# Reading a Glutamine-Rich Helical Surface: A Nanobody Worked Step by Step

The surface to be gripped here poses a mixed chemical problem. Its helices present a cluster of glutamines, which are polar and can hydrogen bond, beside small alanines, a cysteine and a phenylalanine. A short loop adds a glycine and a valine. A binder has to satisfy the polar groups and also fill the greasy patches between them.

The target is a DUF4936 domain-containing protein from Aquitalea, and the binder is a nanobody. Structures and effects alike are computed, not measured: each effect reported here rests on how a structure prediction model rates the interface.

Target sequence: MSCTVYVYFKIDPASGRQLLPALRQMQAALAVDGIRASLLRRADEAAAAPVQTWMEVYQGVEDVAQFRQQMQQALACFVGVEQMPPRHLECFQPLE

Starting nanobody sequence: EVQLVESGGGLVQPGGSLRLSCTASGMVSSRNAMGWYRQAPGNQRELAATILGDRYTNYADSVKGRFTISRDKNTVYLQMNSLKPEDTAVYYCHLFTVDSDLSETNYWGQGTQVTVSS

This is the structural model for those sequences.
Amino acid sequence: MSCTVYVYFKIDPASGRQLLPALRQMQAALAVDGIRASLLRRADEAAAAPVQTWMEVYQGVEDVAQFRQQMQQALACFVGVEQMPPRHLECFQPLE
Amino acid sequence: EVQLVESGGGLVQPGGSLRLSCTASGMVSSRNAMGWYRQAPGNQRELAATILGDRYTNYADSVKGRFTISRDKNTVYLQMNSLKPEDTAVYYCHLFTVDSDLSETNYWGQGTQVTVSS
Repeated sequence: MSCTVYVYFKIDPASGRQLLPALRQMQAALAVDGIRASLLRRADEAAAAPVQTWMEVYQGVEDVAQFRQQMQQALACFVGVEQMPPRHLECFQPLE
Repeated sequence: EVQLVESGGGLVQPGGSLRLSCTASGMVSSRNAMGWYRQAPGNQRELAATILGDRYTNYADSVKGRFTISRDKNTVYLQMNSLKPEDTAVYYCHLFTVDSDLSETNYWGQGTQVTVSS
């Protein structure tokens, strides 16, 4: 069964500029086996807001537990094991 | 239980080269992130180079183009070329594991000193 995984967090613009290349590399590594990745920003926040809300979206995830393990490994590789703010993860599946 | 055995550090002149190696004992998945972090005196430990599996790599900006990380199963290598005095640090091998309940474990080697001095 296919799920969509949403990951969101708060970040200041300066930290976001530093993190963005790493997030794109991480998403490229995770976008395999039919998984499609995108990165969004909350639309109703001003571009110059001191804290922004970003959302990672992963569509077509068939094994959420395995995907979460893979995502943690990718974070360690591309961002490093130094602390990041907690990221909030939610999984949704189609209404059927 | 995993142990990391590092080798290859030492003293070298500026512009010189060193090759670090680190072997993980026990069962390690090719999907585990491995790499090196380094710590100069008075500084926090920082990422130098990481590899995920045997293909995806990441480098600190300060070492890009000079350092190359590679991996053969449980052994990770760091080729350090064009060494500079600011590369002087203790280099720690790192292995990152995630178990089925998503618990994370960081394994660290004992550290190997790299000194770049004329």

Residues are numbered sequentially along each chain, not by an antibody scheme. The incumbent is the best design so far, and each step is compared with it. The starting nanobody is the first incumbent.

## 1. Ile51, His94 and Phe96

Problem: Three substitutions arrive together: isoleucine 51 to valine in CDR2, and histidine 94 to lysine and phenylalanine 96 to glutamine in CDR3. Ile51 only grazes target Cys77. His94 lies against target Val81. Phe96 covers target Gln72, Gln73, Ala76 and Val81, and its backbone hydrogen bonds to Gln73. Can this region become more polar?

Solution: Predicted affinity falls sharply, and the incumbent stays. The model finds no credible placement, so there are no new contacts to read. Losing the aromatic ring of Phe96 and placing a charge near Val81 may both hurt, but the step cannot separate them.

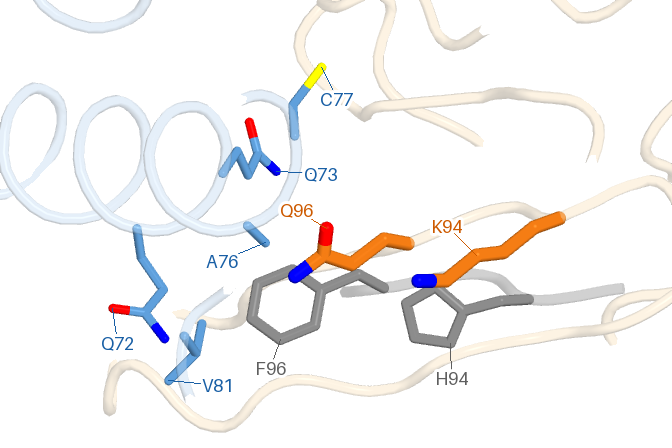
Close-up of phenylalanine 96 to glutamine and histidine 94 to lysine near target Gln72, Gln73, Ala76, Cys77 and Val81, with the old side chains gray, the new ones orange and the target's residues blue. Only one of the repeated predictions is pictured each time, with dashes for its possible hydrogen bonds; the discussion ignores those that don't recur across predictions.

## 2. Asn58

Problem: Asparagine 58 to glutamine, in CDR2, keeps the amide and adds one carbon. The asparagine side chain hydrogen bonds to the backbone of target Cys77 and Phe78 and lies against both residues. Does the longer version serve as well?

Solution: No. The substitution is predicted to be severely damaging, and the incumbent is unchanged. The modelled complex loses its defined arrangement. Since the amide is the same, the extra length is the likely culprit.

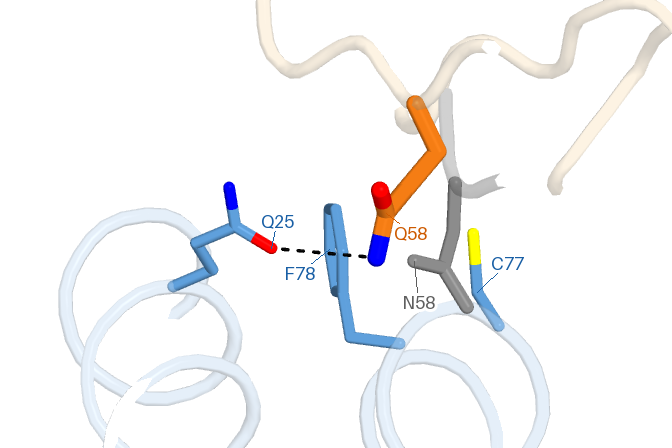
Close-up of asparagine 58 to glutamine, with target Gln25, Cys77 and Phe78.

## 3. Ala33, Tyr56 and Asn106

Problem: The substitutions are alanine 33 to proline in CDR1, tyrosine 56 to phenylalanine in CDR2 and asparagine 106 to aspartate in CDR3. Ala33 touches target Cys77, and its backbone hydrogen bonds to Gln73. Tyr56 sits against target Ala29 and Phe78. Asn106 is at the fringe, near target Val81. What happens when all three change?

Solution: Together they are expected to hurt badly, so the incumbent holds. No trustworthy interface emerges from the model. Proline's rigidity could disturb CDR1, but blame cannot be assigned within the trio.

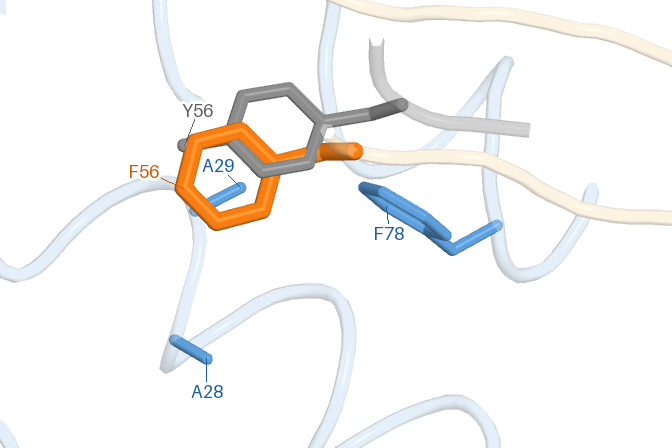
Close-up of tyrosine 56 to phenylalanine, with target Ala28, Ala29 and Phe78.

## 4. Val98

Problem: Valine 98 to tyrosine puts a large aromatic side chain in CDR3. The valine nestles against target Gln69, Gln72 and Gln73, while its backbone hydrogen bonds to Gln69. Is there room for more bulk?

Solution: Predicted binding is weaker, though not disastrously so, and the incumbent remains. Tyr98 keeps contact only with Gln69, and its backbone bond is gone. Nearby, Phe96 loses Val81, Asp99 loses its backbone bond to Gln69, and Leu102 loses Arg68. The likely reason is size: the bigger side chain seems to push the loop out of place.

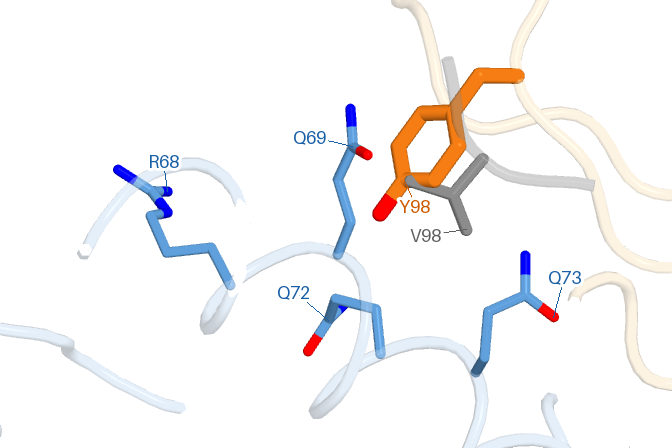
Close-up of valine 98 to tyrosine, with target Arg68, Gln69, Gln72 and Gln73.

## 5. Arg31

Problem: Arginine 31 to lysine, in CDR1, swaps one positive side chain for another. The arginine makes only marginal contact with target Gln66, Gln70 and Gln73. Does so peripheral a position matter?

Solution: It is expected to help, and the lysine is carried forward in a new incumbent. Yet Lys31 merely skirts Gln73, and Leu102 no longer rests on Gln72. The contacts do not explain the gain.

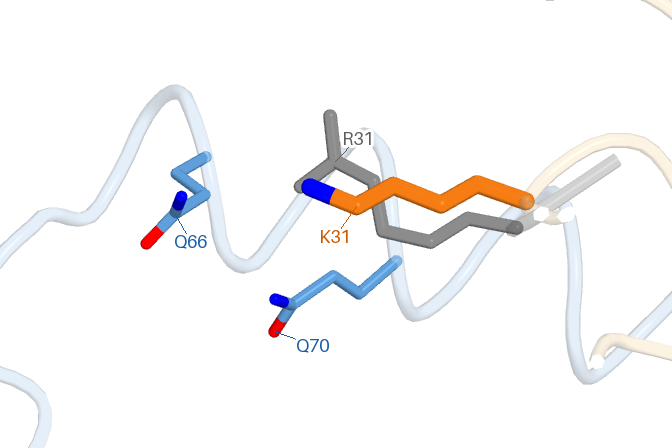
Close-up of arginine 31 to lysine, with target Gln66 and Gln70.

## 6. Ala33 again

Problem: Alanine 33 to threonine adds a hydroxyl and a methyl group. As before, the alanine touches target Cys77 and its backbone hydrogen bonds to Gln73. Can a slightly larger, partly polar side chain do more?

Solution: Predicted affinity rises, and Thr33 joins Lys31 in the new incumbent. The backbone bond survives. The threonine side chain adds hydrogen bonds to both the backbone and the side chain of Gln73, and it rests on Ala76 as well as Cys77. A small side chain with a hydroxyl probably suits this spot beside a glutamine.

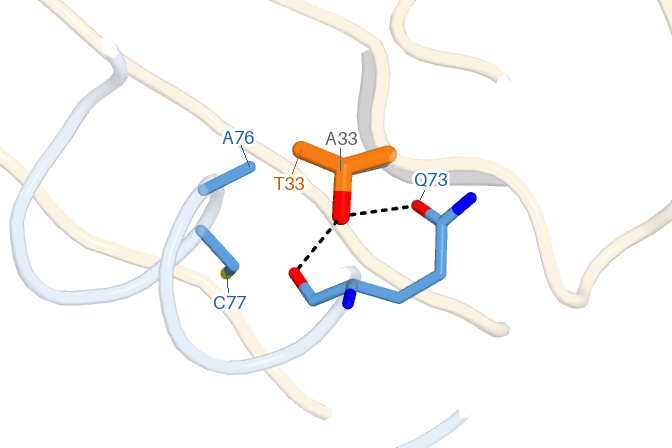
Close-up of alanine 33 to threonine, with target Gln73, Ala76 and Cys77.

## 7. Thr33 and a large ring

Problem: Threonine 33 to tryptophan trades the hydroxyl for a broad aromatic side chain. At stake are the threonine's hydrogen bonds to target Gln73 and its contact with Ala76 and Cys77. Could greater surface make up for them?

Solution: The substitution is predicted to be highly damaging, and Thr33 stays in the incumbent. The model offers no reliable pose. Tryptophan is probably too bulky for a place that holds threonine closely.

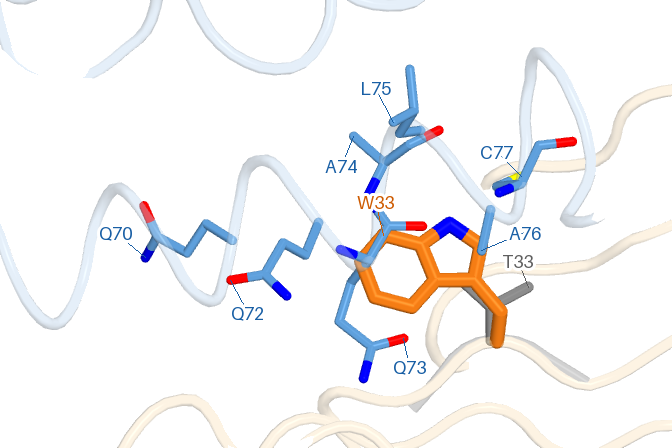
Close-up of threonine 33 to tryptophan, laid onto the earlier design's pose, with target Gln70, Gln72, Gln73, Ala74, Leu75, Ala76 and Cys77.

## 8. Thr33, Phe96 and Thr97

Problem: Now threonine 33 to proline is combined with phenylalanine 96 to tyrosine and threonine 97 to valine. Thr33 has its hydrogen bonds to target Gln73; Phe96 covers Gln72, Gln73, Ala76 and Val81, with a backbone bond to Gln73; Thr97 just reaches Gln73. Does the trio hold on?

Solution: Predicted binding is weaker, and the incumbent is kept. Pro33 still touches Gln73 but makes none of the threonine's hydrogen bonds. Tyr96 covers the same four residues without the backbone bond, and Val97 has no steady contact. Val98 also loses Gln73, and Glu104 its packing on Gln72. The lost hydrogen bonds plausibly contribute, though the shares stay unknown.

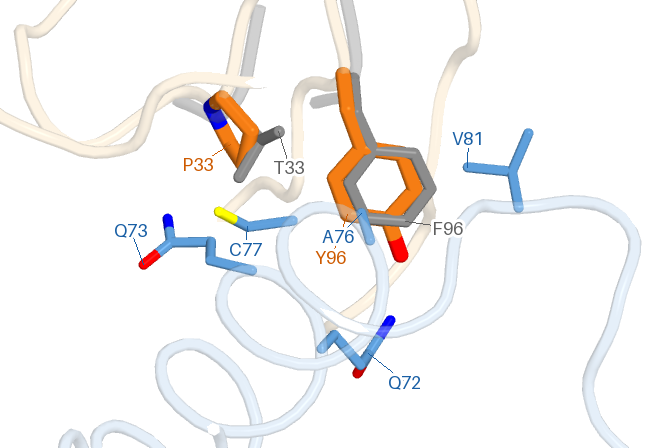
Close-up of phenylalanine 96 to tyrosine and threonine 33 to proline, with target Gln72, Gln73, Ala76, Cys77 and Val81.

## 9. Asn32, Thr50 and Phe96

Problem: Asparagine 32 to methionine, threonine 50 to valine and phenylalanine 96 to tryptophan make the binder greasier. Asn32 lightly meets target Gln73. The Thr50 side chain hydrogen bonds to the backbone of Cys77 and lies on that residue. Phe96 keeps its four-residue contact and its backbone bond to Gln73. Is more hydrophobic character welcome?

Solution: Predicted affinity drops steeply, leaving the incumbent in place. The new side chains have no dependable position in the model. Valine cannot replace the hydrogen bond of Thr50's side chain, which may matter, but three changes are entangled here.

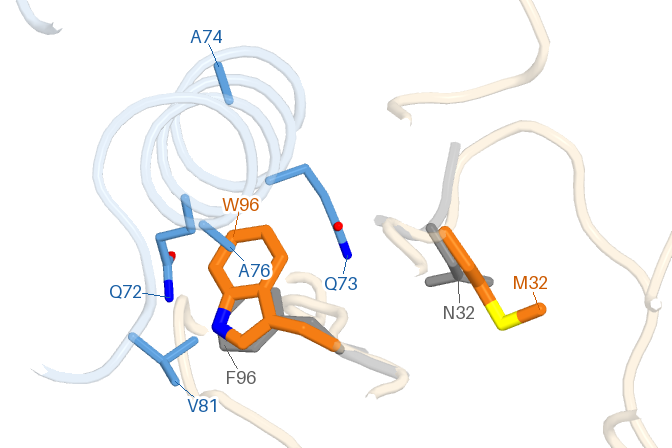
Close-up of phenylalanine 96 to tryptophan and asparagine 32 to methionine, laid onto the earlier design's pose, with target Gln72, Gln73, Ala74, Ala76 and Val81.

## 10. Thr33 without its hydroxyl

Problem: Threonine 33 to isoleucine keeps a branched side chain but removes the hydroxyl. The threonine hydrogen bonds to target Gln73 and rests on Ala76 and Cys77. Is shape enough?

Solution: Apparently not: the substitution is expected to hurt severely, and the incumbent keeps its threonine. The predicted interface falls apart. Isoleucine cannot form the side-chain hydrogen bonds to Gln73, which is the likeliest reason.

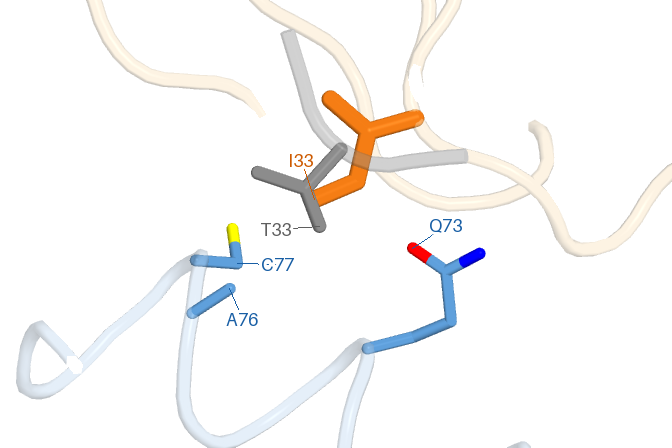
Close-up of threonine 33 to isoleucine, with target Gln73, Ala76 and Cys77.

## 11. Leu102

Problem: Leucine 102 to isoleucine, in CDR3, only moves a branch point. The leucine lies on target Arg68 and Gln69, and its backbone hydrogen bonds to Gln72. Does the shape of this side chain count?

Solution: The substitution is predicted to be tolerated, with practically no change, so the incumbent stays. Ile102 still covers Arg68 and Gln69 but lacks the backbone bond, and both Val98 and Glu104 lose packing on Gln72. The similar size and greasiness of the two side chains may explain the small effect.

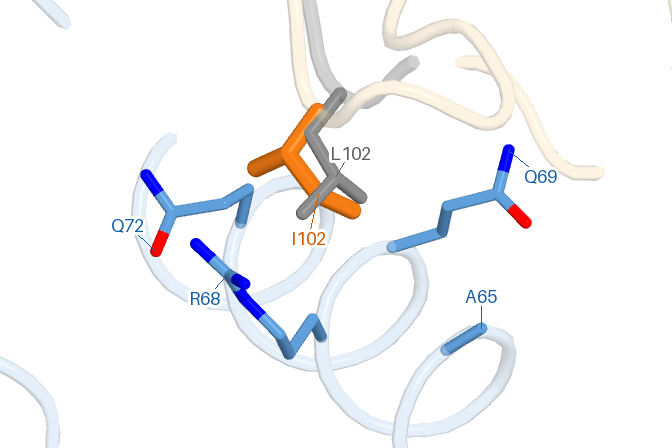
Close-up of leucine 102 to isoleucine, with target Ala65, Arg68, Gln69 and Gln72.

## 12. Tyr56

Problem: Tyrosine 56 to serine strips the ring from a CDR2 position that sits against target Ala29 and Phe78. Can a small polar residue stand in?

Solution: Predicted binding is far weaker, and the incumbent is retained. No convincing docked arrangement is left. Serine is too small to cover Ala29 and Phe78 as the tyrosine does, so lost hydrophobic contact is the probable cause.

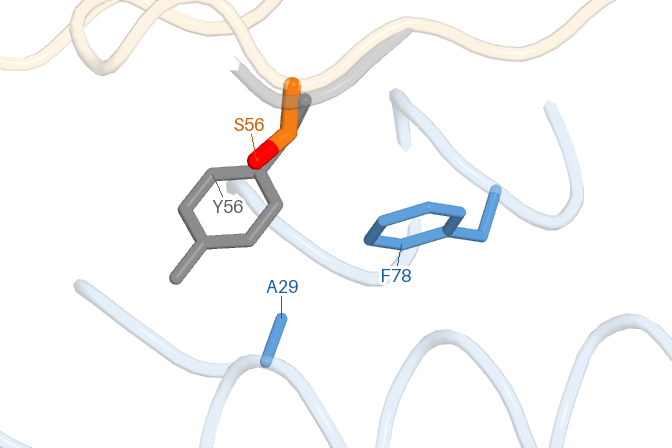
Close-up of tyrosine 56 to serine, laid onto the earlier design's pose, with target Ala29 and Phe78.

## 13. Thr50, Phe96 and Thr97

Problem: Threonine 50 to isoleucine comes with phenylalanine 96 to tyrosine and threonine 97 to serine. The Thr50 side chain hydrogen bonds to the backbone of target Cys77; Phe96 covers Gln72, Gln73, Ala76 and Val81, with its backbone bond to Gln73; Thr97 brushes Gln73. How does this set fare?

Solution: It is predicted to be strongly damaging, and the incumbent stands. The model does not commit to any interface. Isoleucine, like valine in step 9, lacks the hydroxyl of Thr50, a plausible but unproven cause.

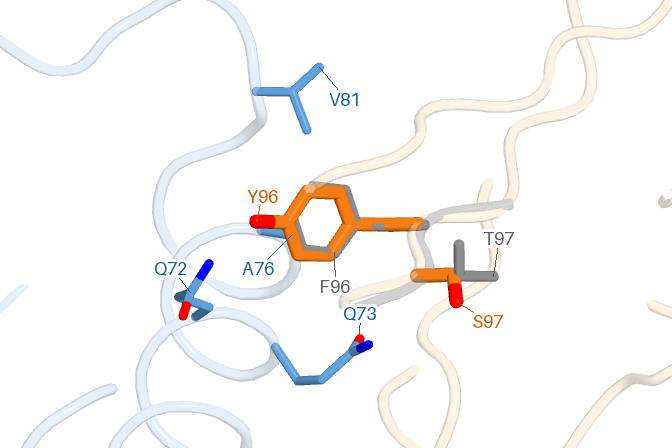
Close-up of phenylalanine 96 to tyrosine and threonine 97 to serine, laid onto the earlier design's pose, with target Gln72, Gln73, Ala76 and Val81.

## 14. Phe96, Thr97 and Leu102

Problem: Three CDR3 substitutions come together: phenylalanine 96 to leucine, threonine 97 to isoleucine and leucine 102 to glycine. Phe96 has its broad contact and backbone bond to target Gln73, Thr97 a faint touch on Gln73, and Leu102 its packing on Arg68 and Gln69 plus a backbone bond to Gln72. Can the loop give up this much side chain?

Solution: The trio is predicted to be advantageous, and all three changes enter the incumbent. Leu96 touches only Gln73 but keeps the backbone bond, Ile97 stays marginal, and Gly102 retains its backbone bond to Gln72. Elsewhere, Arg45 loses a salt bridge with target Glu82, and His94 loses Val81. Fewer contacts accompany a better prediction, so the contacts do not explain it, and no single change earns the credit.

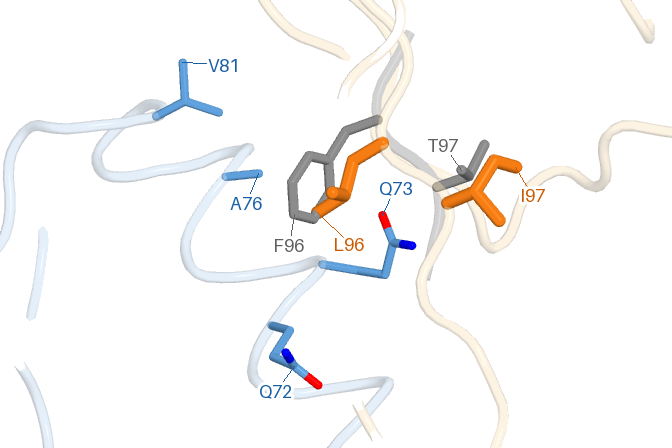
Close-up of phenylalanine 96 to leucine and threonine 97 to isoleucine, with target Gln72, Gln73, Ala76 and Val81.

## 15. Asp99

Problem: Aspartate 99 to threonine removes a negative charge from CDR3. The aspartate's listed contact is a hydrogen bond from its backbone to target Gln69. Does the side chain matter?

Solution: Hardly: predicted affinity is essentially level, and the incumbent keeps its aspartate. Thr99 makes the same backbone bond, which probably explains why the change is neutral.

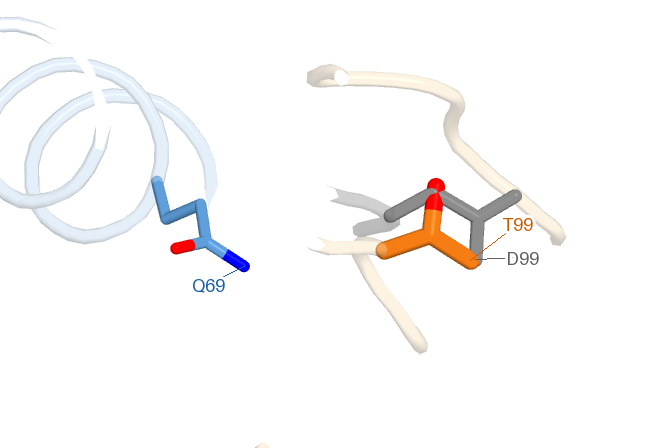
Close-up of aspartate 99 to threonine, with target Gln69.

## 16. Ile51, Leu96 and Val98

Problem: Isoleucine 51 to valine returns, now with leucine 96 to serine and valine 98 to glutamine. Ile51 barely reaches target Cys77. Leu96 rests on Gln73 and bonds to it through its backbone. Val98 lies on Gln69, Gln72 and Gln73, with a backbone bond to Gln69. Will polar side chains suit these glutamines?

Solution: The combination is expected to hurt greatly, and the incumbent survives. The binder has no settled position in the model. Losing two greasy side chains at once may be the reason, but the step does not isolate either.

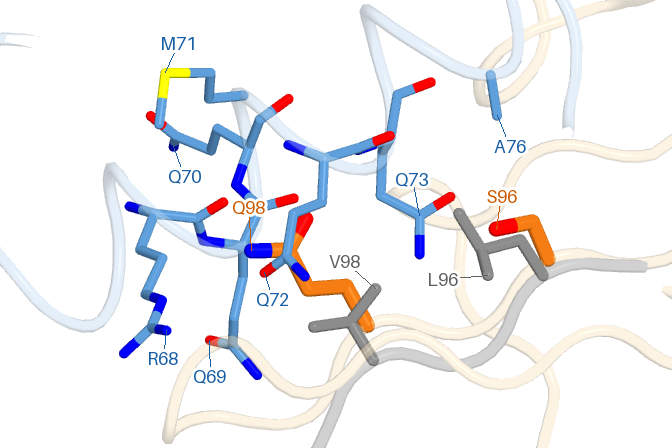
Close-up of valine 98 to glutamine and leucine 96 to serine, laid onto the earlier design's pose, with target Arg68, Gln69, Gln70, Met71, Gln72, Gln73 and Ala76.

## The resulting design

The overall best is the incumbent from step 14, carrying Lys31, Thr33, Leu96, Ile97 and Gly102. Its predicted binding is far stronger than that of the starting nanobody.

Final nanobody sequence: EVQLVESGGGLVQPGGSLRLSCTASGMVSSKNTMGWYRQAPGNQRELAATILGDRYTNYADSVKGRFTISRDKNTVYLQMNSLKPEDTAVYYCHLLIVDSDGSETNYWGQGTQVTVSS

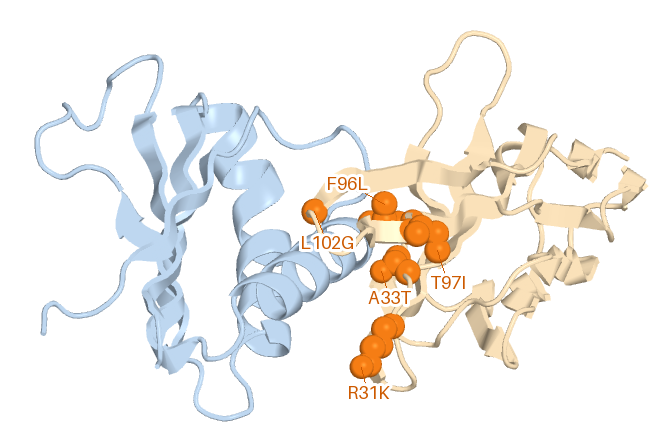
The whole final complex, with the target pale blue, the binder pale orange and the side chains that differ from the start shown as orange spheres.

## What this target wants from a binder

The predictions favor a small, hydroxyl-bearing side chain at binder position 33, beside target Gln73. Threonine improves on alanine there, while isoleucine and tryptophan do badly, and proline appears only in combinations that lose.

In CDR2, they favor asparagine at 58, where the side chain reaches the backbone of Cys77 and Phe78 and one extra carbon is costly. Position 56 needs more than a small polar residue against Ala29 and Phe78; tyrosine serves, and phenylalanine remains untested alone. Threonine at 50 is worth keeping for its bond to the Cys77 backbone, although its replacements were tried only in groups.

In CDR3, a compact valine at 98 is favored over tyrosine, and glutamine there fails only in company. Leucine at 96 belongs to a winning trio, while the polar glutamine and serine appear in losing ones. Positions 99 and 102 seem to contribute mainly through their backbones, so their side chains have some freedom. Lysine at 31 is favored for reasons the contacts do not show.

What to avoid, on these predictions, is bulk at 33 and 98, extra length at 58, and the loss of the hydroxyl at 33 or the ring at 56. A glutamine-rich surface does not simply call for a more polar binder: the favored design pairs a few well-placed hydrogen bonds with modest hydrophobic side chains.